# Substitutions in a minibinder against a Fusobacterium protein

The target is a membrane lipoprotein lipid attachment site-containing protein from Fusobacterium.

Target sequence: MKKIFLFLTLALSLVLTGCSNDQDYIDAVKSIVVEDVLYSNTTEELAANAIGIATNQKVDVSQLTWKVDGKTRDGKVIVADYNNNRVYFTTVKNGDYIEYTYADIYIITAENKKLTLNELYYTDVVNSFTNLFNQ

Starting binder sequence: MSLEEKKAIARKALRELNESYERRMEELLKRVVENRAAKGKIPEEEREEIEERLQREILSLIEKYFKRREELLKVLAER

The predicted pose of the binder on its target:
């Protein structure tokens, strides 16, 4: 049985001279290191794993496309997409850093089902348990 | 109580919740293994009843864990 850890930590990226366009902003977010969130060490891996769990597929970071999907008062909403399965990150620019909290991460599947990070962990655990008892 | 104090309490509760869940799940999974090893040693209907009960206990544990975890995560997300 997989061990479940969740850190609610501030994910940070150093931004040299503010982001002048959306691609620079996206690149900064993609590179943010996370602390073993959803079995991932980077924002890219987190997004791929979220889609993989939600769809019961293997998803590689290279298969994702990224875009800005809105603005907030203090930042931007960044979306990772694979086959219309979309992972949302609500980010905040704080001086020279871009940050987000893990509590605001969610996925909307191609079937328009919304899952939080906690629900993705739940899904993965239930699937593993179901496999155990269907042997 | 300040927001920071609430969050500190929630972080501690989450660690304790995780430790308790892991301990209880390990216990239940050990009983699943033991019951499966009892095949041929007890009536099959009795063995199946025990397995079904263990399955329900495990699913209940998972549901309670993630429900409580969700509550704690909401506290940690408060502004």
């Amino acid at each position: 049985m997989k061990k479940i850890f969740l850190f609610l930590t501030l994910a940070l990226s150093l931004v040299l001279t503010g982001c002048s366009n959306d691609q620079d902003y996206i690149d900064a977010v993609k590179s943010i290191v996370v602390e073993d969130v959803l079995y991932s060490n980077t924002t890219e891996e987190l997004a791929a794993n979220a889609i993989g769990i939600a769809t019961n597929q293997k998803v590689d970071v290279s298969q994702l496309t990224w875009k800005v999907d809105g603005k907030t008062r203090d930042g931007k909403v960044i979306v990772a997409d694979y086959n219309n399965n979309r992972v949302y990150f609500t980010t905040v620019k704080n001086g020279d850093y871009i940050e987000y909290t893990y509590a605001d991460i969610y996925i909307i599947t191609a079937e328009n089902k919304k899952l939080t990070l906690n629900e993705l962990y739940y899904t993965d655990v239930v699937n593993s348990f179901t496999n155990l008892f269907n042997q | 109580m300040s927001l920071e104090e609430k969050k500190a309490i929630a972080r501690k509760a989450l660690r304790e919740l995780n430790e308790s869940y892991e301990r209880r799940m390990e216990e239940l999974l050990k009983r699943v293994v033991e019951n499966r090893a009892a095949k041929g040693k007890i009536p099959e209907e009795e063995r199946e009843e025990i397995e079904e009960r263990l399955q329900r206990e495990i699913l209940s544990l998972i549901e309670k864990y993630f429900k409580r975890r969700e509550e704690l995560l909401k506290v940690l997300a408060e502004r």

All structures and effects on binding described here are computed predictions, not laboratory measurements.

## Tyr65Ala/Glu70Ala/Leu73Glu

Tyr65Ala/Glu70Ala/Leu73Glu, on the binder's second helix, is predicted to impair binding. Ala65 loses the tyrosine's packing against target Ile4, Ala70 loses a hydrogen bond to target Asn118, and Glu73 only grazes the surface where leucine met target Leu8 and Asn118. No single loss can be blamed. The starting sequence remains the working design.

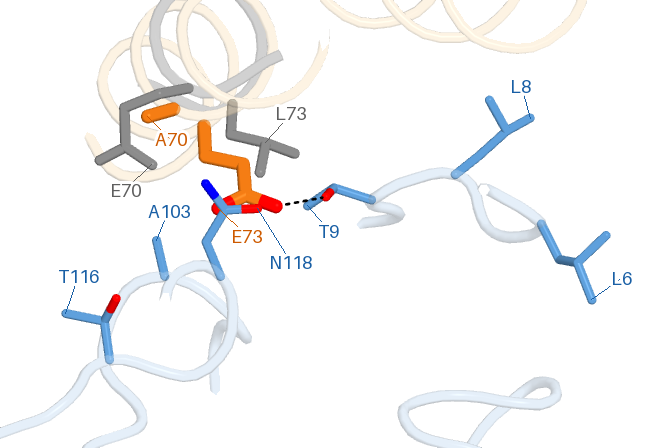
Leu73Glu and Glu70Ala near target Leu8, Ala103 and Asn118, with old side chains in gray, new ones in orange and target residues in blue. In every panel, a dashed line is a polar contact in that particular model; the description keeps to bonds found in a majority of the models.

## Leu59Phe

Leu59Phe, also on helix 2, is computed to be favorable and enters the working design. Leucine has no consistent contact with the target, whereas phenylalanine reaches target Val126, Phe129 and Phe133. The larger ring probably covers a hydrophobic patch left open on this target helix, although contacts also change elsewhere.

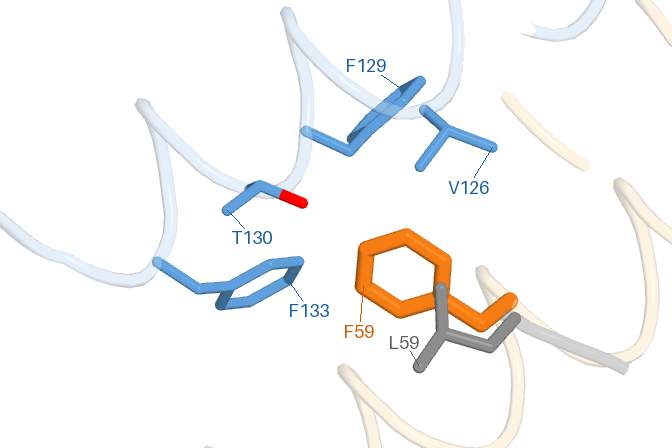
Leu59Phe beside target Val126, Phe129, Thr130 and Phe133.

## Phe59Val

With Phe59Val, predicted binding is greatly reduced, so phenylalanine stays. Valine keeps none of the ring's contacts with target Val126, Phe129 and Phe133. Being hydrophobic is apparently not enough when the side chain is too short to span the gap.

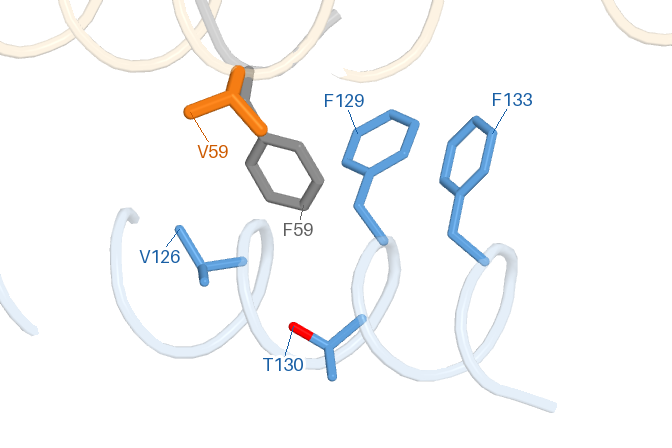
Phe59Val with target Val126, Phe129, Thr130 and Phe133.

## Ile58Arg

Ile58Arg gives a much poorer predicted binder and is dropped. The isoleucine, on helix 2, lies against target Phe129 and Phe133. The variant cannot be placed reliably on the target, so its contacts are unknown, but burying a charge in this nonpolar region is likely to be costly.

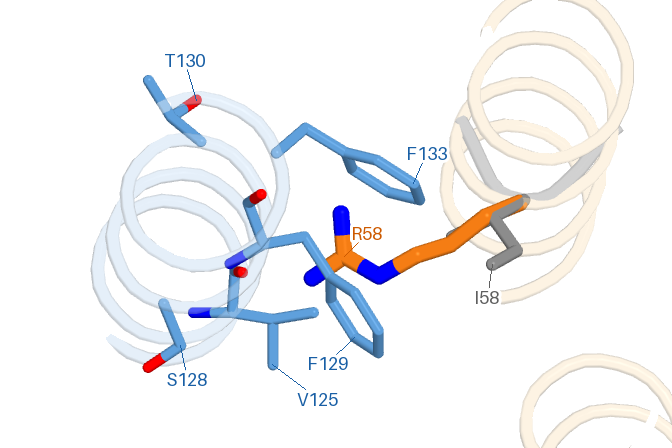
Ile58Arg overlaid on the earlier design's pose, near target Phe129 and Phe133.

## Phe66Asn

The predicted effect of Phe66Asn, further along helix 2, is strongly negative. Phenylalanine nestles against target Tyr121, Tyr122 and Val125, while the asparagine variant has no dependable binding mode. A small polar amide presumably cannot replace that broad hydrophobic contact. The working design keeps Phe66.

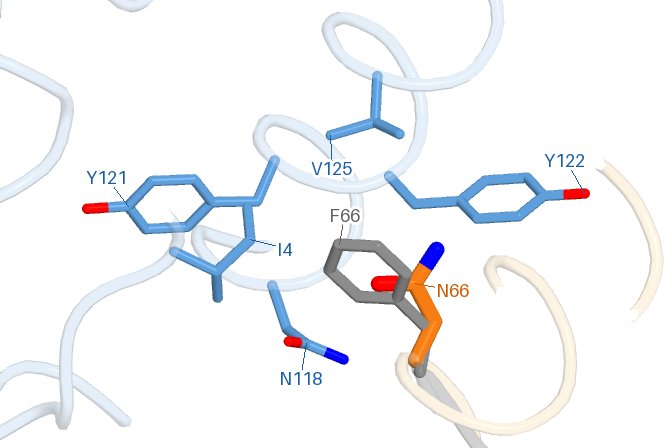
Phe66Asn superimposed on the earlier design's pose, with target Tyr121, Tyr122 and Val125.

## Leu73Phe

Leu73Phe, toward the end of helix 2, is computed to be unfavorable and is not kept. Both side chains touch target Asn118, but the ring trades target Phe7 for Ala103. Binder Leu14 also loses target Leu6, and binder Tyr21 and Tyr65 lose target Ile4, so the added bulk may disturb the target's N-terminal segment.

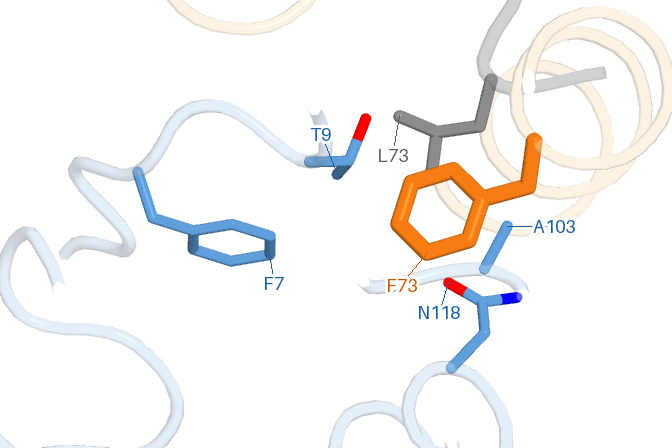
Leu73Phe among target Phe7, Thr9, Ala103 and Asn118.

## Asn18His/Gln55Lys/Ile62Leu

Asn18His/Gln55Lys/Ile62Leu yields a better predicted binder, which becomes the working design. On helix 1, His18 is as marginal to the interface as the asparagine it replaces. On helix 2, Lys55 retains the contact with target Phe133, and Leu62 keeps target Val125 and Phe129 while losing Tyr122. These modest changes do not explain the gain, which belongs to the three substitutions as a set.

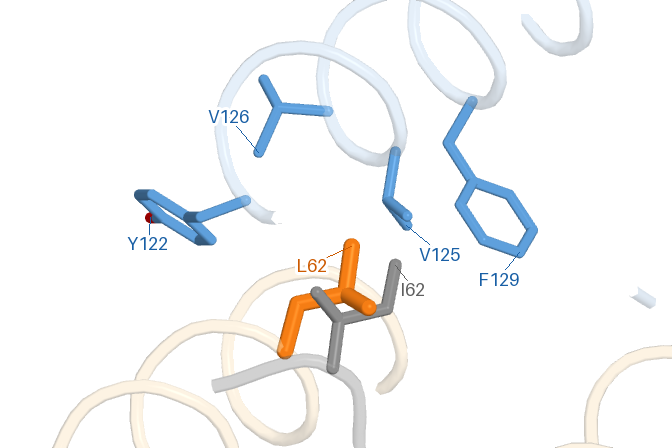
Ile62Leu next to target Tyr122, Val125, Val126 and Phe129.

## Arg69Glu

Arg69Glu, a charge reversal on helix 2, is predicted to impair binding severely and is discarded. Arginine lies against target Asn118 and hydrogen-bonds to it, whereas glutamate touches target Ile4 instead. Binder Phe66 also loses target Val125, and binder Leu73 loses target Asn118, suggesting that the arginine helps seat this stretch of helix.

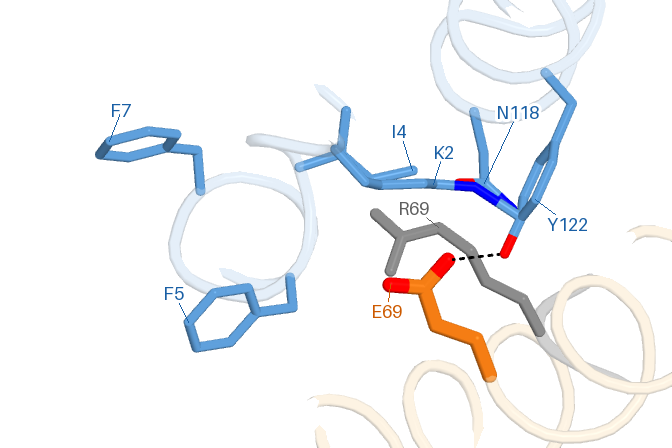
Arg69Glu with target Ile4, Phe7, Asn118 and Tyr122.

## Phe59Trp

Phe59Trp has a negative predicted effect, leaving the working design as it is. Tryptophan still meets target Val126 and Phe129 but no longer Phe133. The larger indole seems to fit the patch less well than a phenyl ring does.

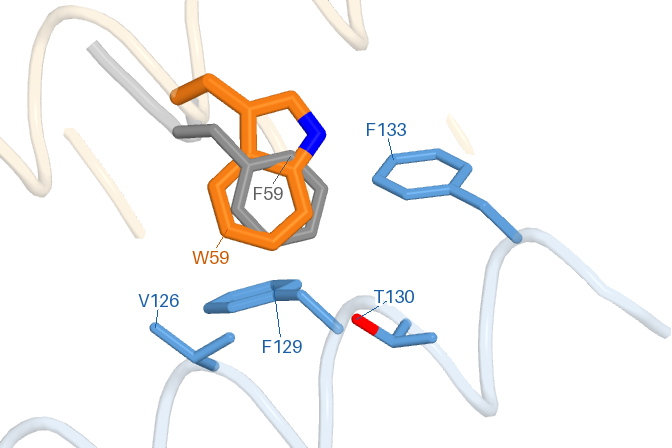
Phe59Trp near target Val126, Phe129, Thr130 and Phe133.

## Met25Phe

After Met25Phe, on helix 1, predicted binding is reduced, and methionine is retained. It touches target Met1 and Phe129, while phenylalanine exchanges both for target Ile4. A flexible chain may reach the edge of the hydrophobic patch more easily than a rigid ring.

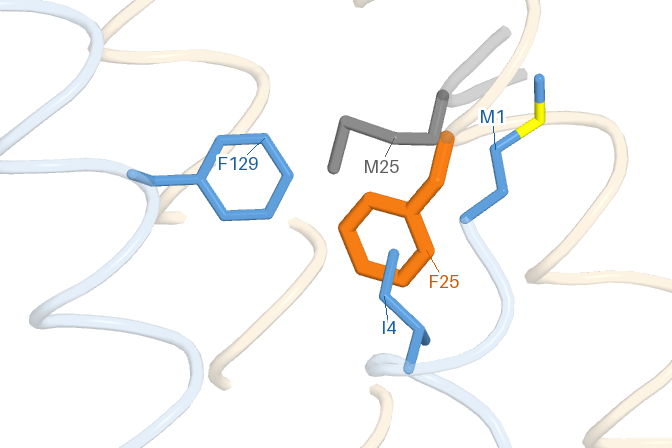
Met25Phe beside target Met1, Ile4 and Phe129.

## Phe59Thr

Phe59Thr makes a poorer predicted binder and is set aside. Like valine, threonine is short and branched, and it gives up the packing against target Val126, Phe129 and Phe133. Insufficient reach is again the likely cause. The contacts do not show why the penalty is smaller than for valine, which was tried on an earlier working design.

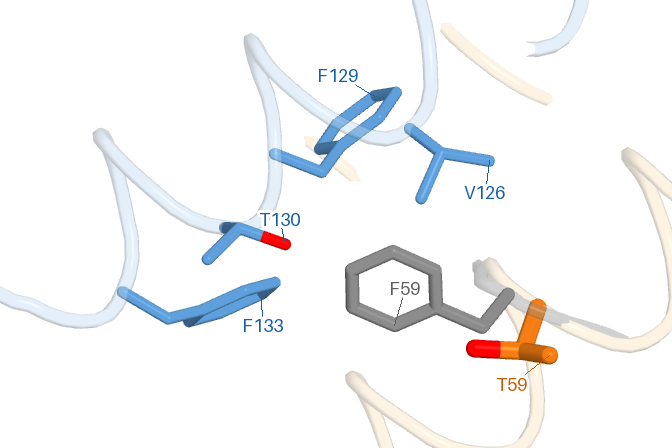
Phe59Thr alongside target Val126, Phe129, Thr130 and Phe133.

## Glu70Gly

Glu70Gly is predicted to improve binding and is carried forward. Glutamate hydrogen-bonds to target Asn118, which glycine hardly touches. The contacts do not account for the gain, and glycine usually destabilizes a helix. The step does suggest that this particular hydrogen bond is dispensable.

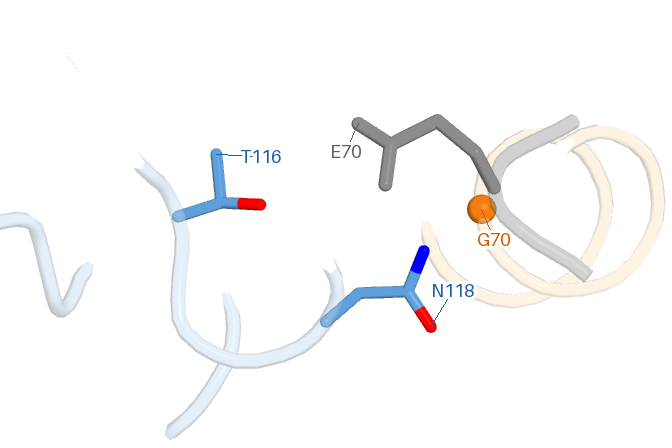
Glu70Gly near target Thr116 and Asn118.

## Ala77Ser

Ala77Ser, near the binder's C-terminus, leaves predicted binding essentially unchanged and is not adopted. Either residue only brushes target Ala103, so the added hydroxyl probably has little to engage or disturb.

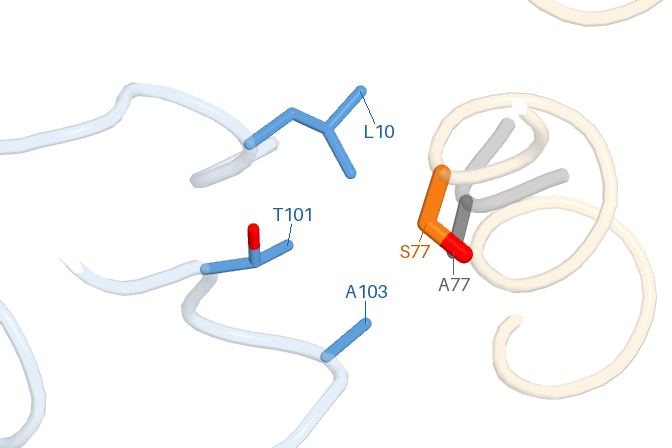
Ala77Ser with target Leu10, Thr101 and Ala103.

## His18Tyr

His18Tyr is computed to be about neutral, and histidine stays. In the current working design it hydrogen-bonds to the backbone of target Met1, while tyrosine makes no lasting contact. A bond to the tip of the target chain, which may well be mobile, seems to be worth little.

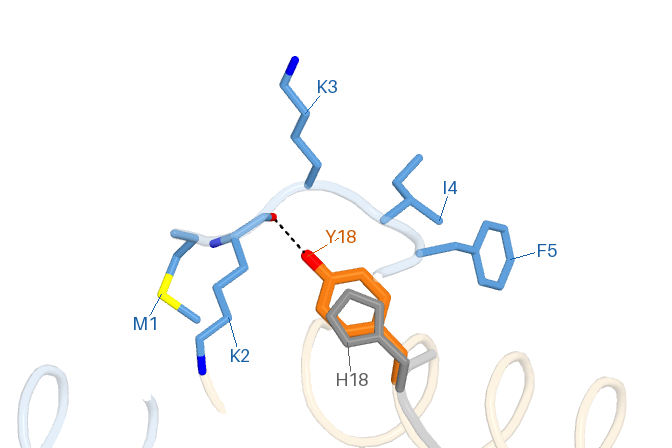
His18Tyr beside target residues Met1 through Phe5.

## Leu29Phe/Arg36Tyr/Leu62Gln

For Leu29Phe/Arg36Tyr/Leu62Gln, the predicted effect is strongly negative, and none of the three is kept. Beforehand, binder Leu29 touches target Phe129, Arg36 hydrogen-bonds to the backbone of target Leu132, and Leu62 sits against target Val125, Val126 and Phe129. The variant has no trustworthy modelled placement. Crowding at position 29, a lost bond at 36 and a buried polar group at 62 are all plausible causes that this step cannot separate.

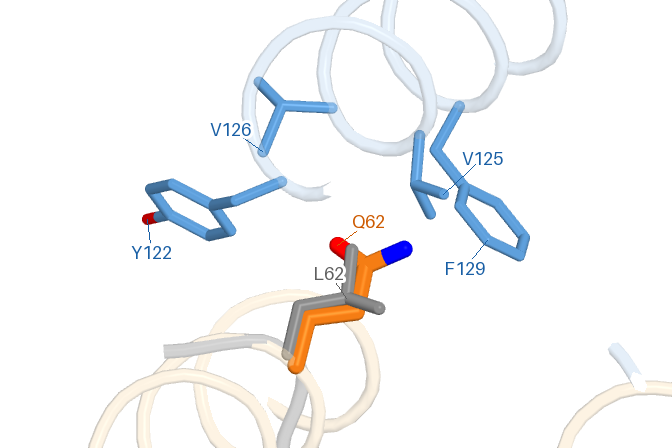
Leu62Gln overlaid on the earlier design's pose, with target Tyr122, Val125, Val126 and Phe129.

## Arg36Trp

Arg36Trp on its own is computed to be highly unfavorable, so arginine remains. From helix 1, it bonds to the backbone of target Leu132, while the variant's position on the target is too uncertain to assign contacts. A bulky aromatic group probably cannot mimic this long, flexible hydrogen-bond donor, which would also fit the preceding step's tyrosine.

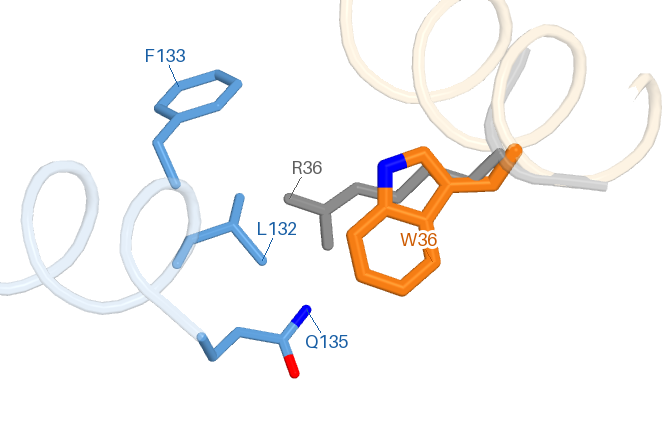
Arg36Trp superimposed on the earlier design's pose, near target Leu132, Phe133 and Gln135.

## Glu51Thr

With Glu51Thr, early in helix 2, predicted binding is about the same, and the working design keeps glutamate. Both residues rest against target Phe133, so this contact does not appear to need a charge. Added packing between binder Arg36 and target Leu132 brings no evident benefit.

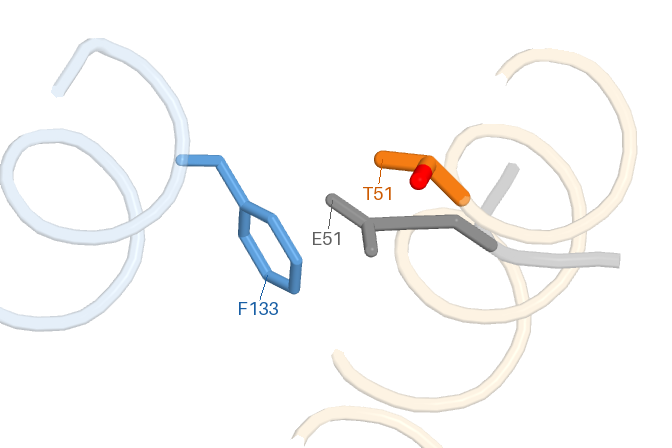
Glu51Thr next to target Phe133.

## Arg69Glu alongside Gly70

Arg69Glu, now in a binder carrying Gly70, again gives a far poorer predicted binder and is rejected. Arginine here contacts target Phe7 and hydrogen-bonds to target Asn118, whereas glutamate only skims Asn118. The agreement between the two backgrounds points to a need for arginine's length, donor groups or positive charge.

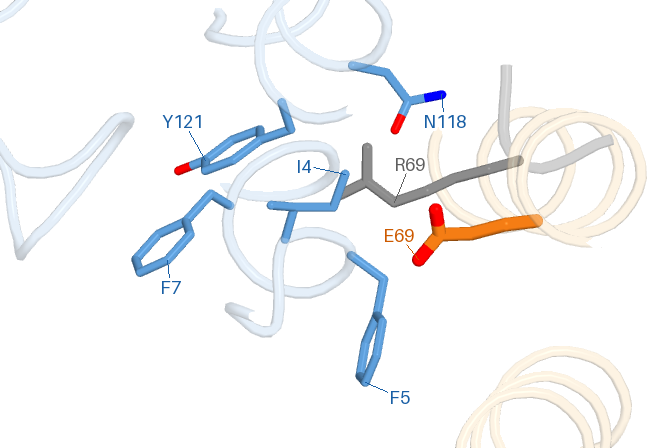
Arg69Glu among target Ile4, Phe5, Phe7, Asn118 and Tyr121.

## Ile58Met/Phe66Asn/Ala77His

Ile58Met/Phe66Asn/Ala77His sharply reduces predicted binding and is not carried forward. Met58 preserves the contacts with target Phe129 and Phe133, and His77 loses only a faint touch on target Ala103. Asn66 keeps target Tyr122 but loses Tyr121, Val125 and a backbone hydrogen bond to Asn118. The binder also shifts, taking its Leu29 off target Phe129 and its Phe59 off target Phe133. Phe66Asn is the likeliest cause, given its effect alone, though the others may contribute.

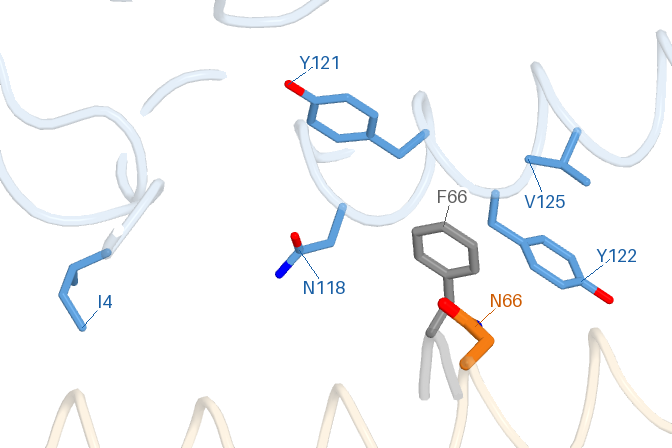
Phe66Asn with target Asn118, Tyr121, Tyr122 and Val125.

## Asn18His/Gln55Lys/Leu59Phe/Ile62Leu/Glu70Gly

The best design overall carries Asn18His/Gln55Lys/Leu59Phe/Ile62Leu/Glu70Gly. It is a far better predicted binder than the starting sequence, and its interface is modelled with confidence.

Final binder sequence: MSLEEKKAIARKALRELHESYERRMEELLKRVVENRAAKGKIPEEEREEIEERLKREIFSLLEKYFKRRGELLKVLAER

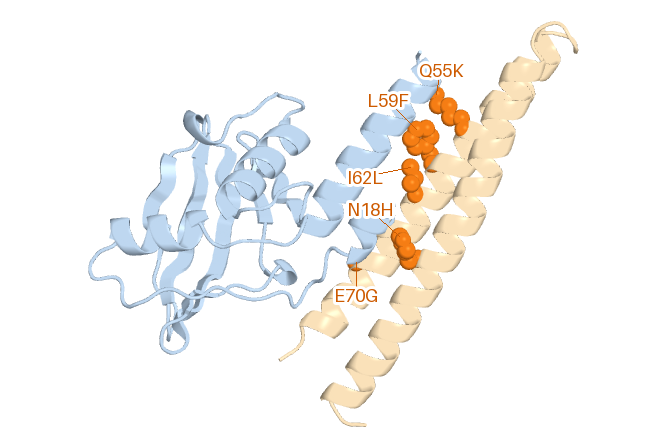
The whole final complex, with the target in pale blue, the binder in pale orange and side chains that differ from the start as orange spheres.

## What this target wants from a binder

The predictions favor a well-fitted hydrophobic surface against the helical face formed by target Tyr121, Tyr122, Val125, Val126, Phe129 and Phe133. Binder helix 2 supplies aliphatic side chains at 58 and 62 and phenylalanines at 59 and 66, supported by Met25, Leu29 and Val32 on helix 1. At 59, phenylalanine outperforms both the smaller residues tried and tryptophan.

They also favor an arginine at each end of this patch, with binder Arg36 bonding to the backbone of target Leu132 and binder Arg69 to target Asn118. The hydrogen bonds from binder positions 18 and 70 appear expendable, with glycine preferred to glutamate at 70, and positions 51 and 77 tolerate the small polar residues tried.

The binder changes to avoid, by these predictions, are arginine at 58, short side chains at 59, asparagine at 66, tryptophan at 36 and a negative charge at 69. Extra aromatic bulk helps only where it fits, and phenylalanine is disfavored in place of Met25 or Leu73.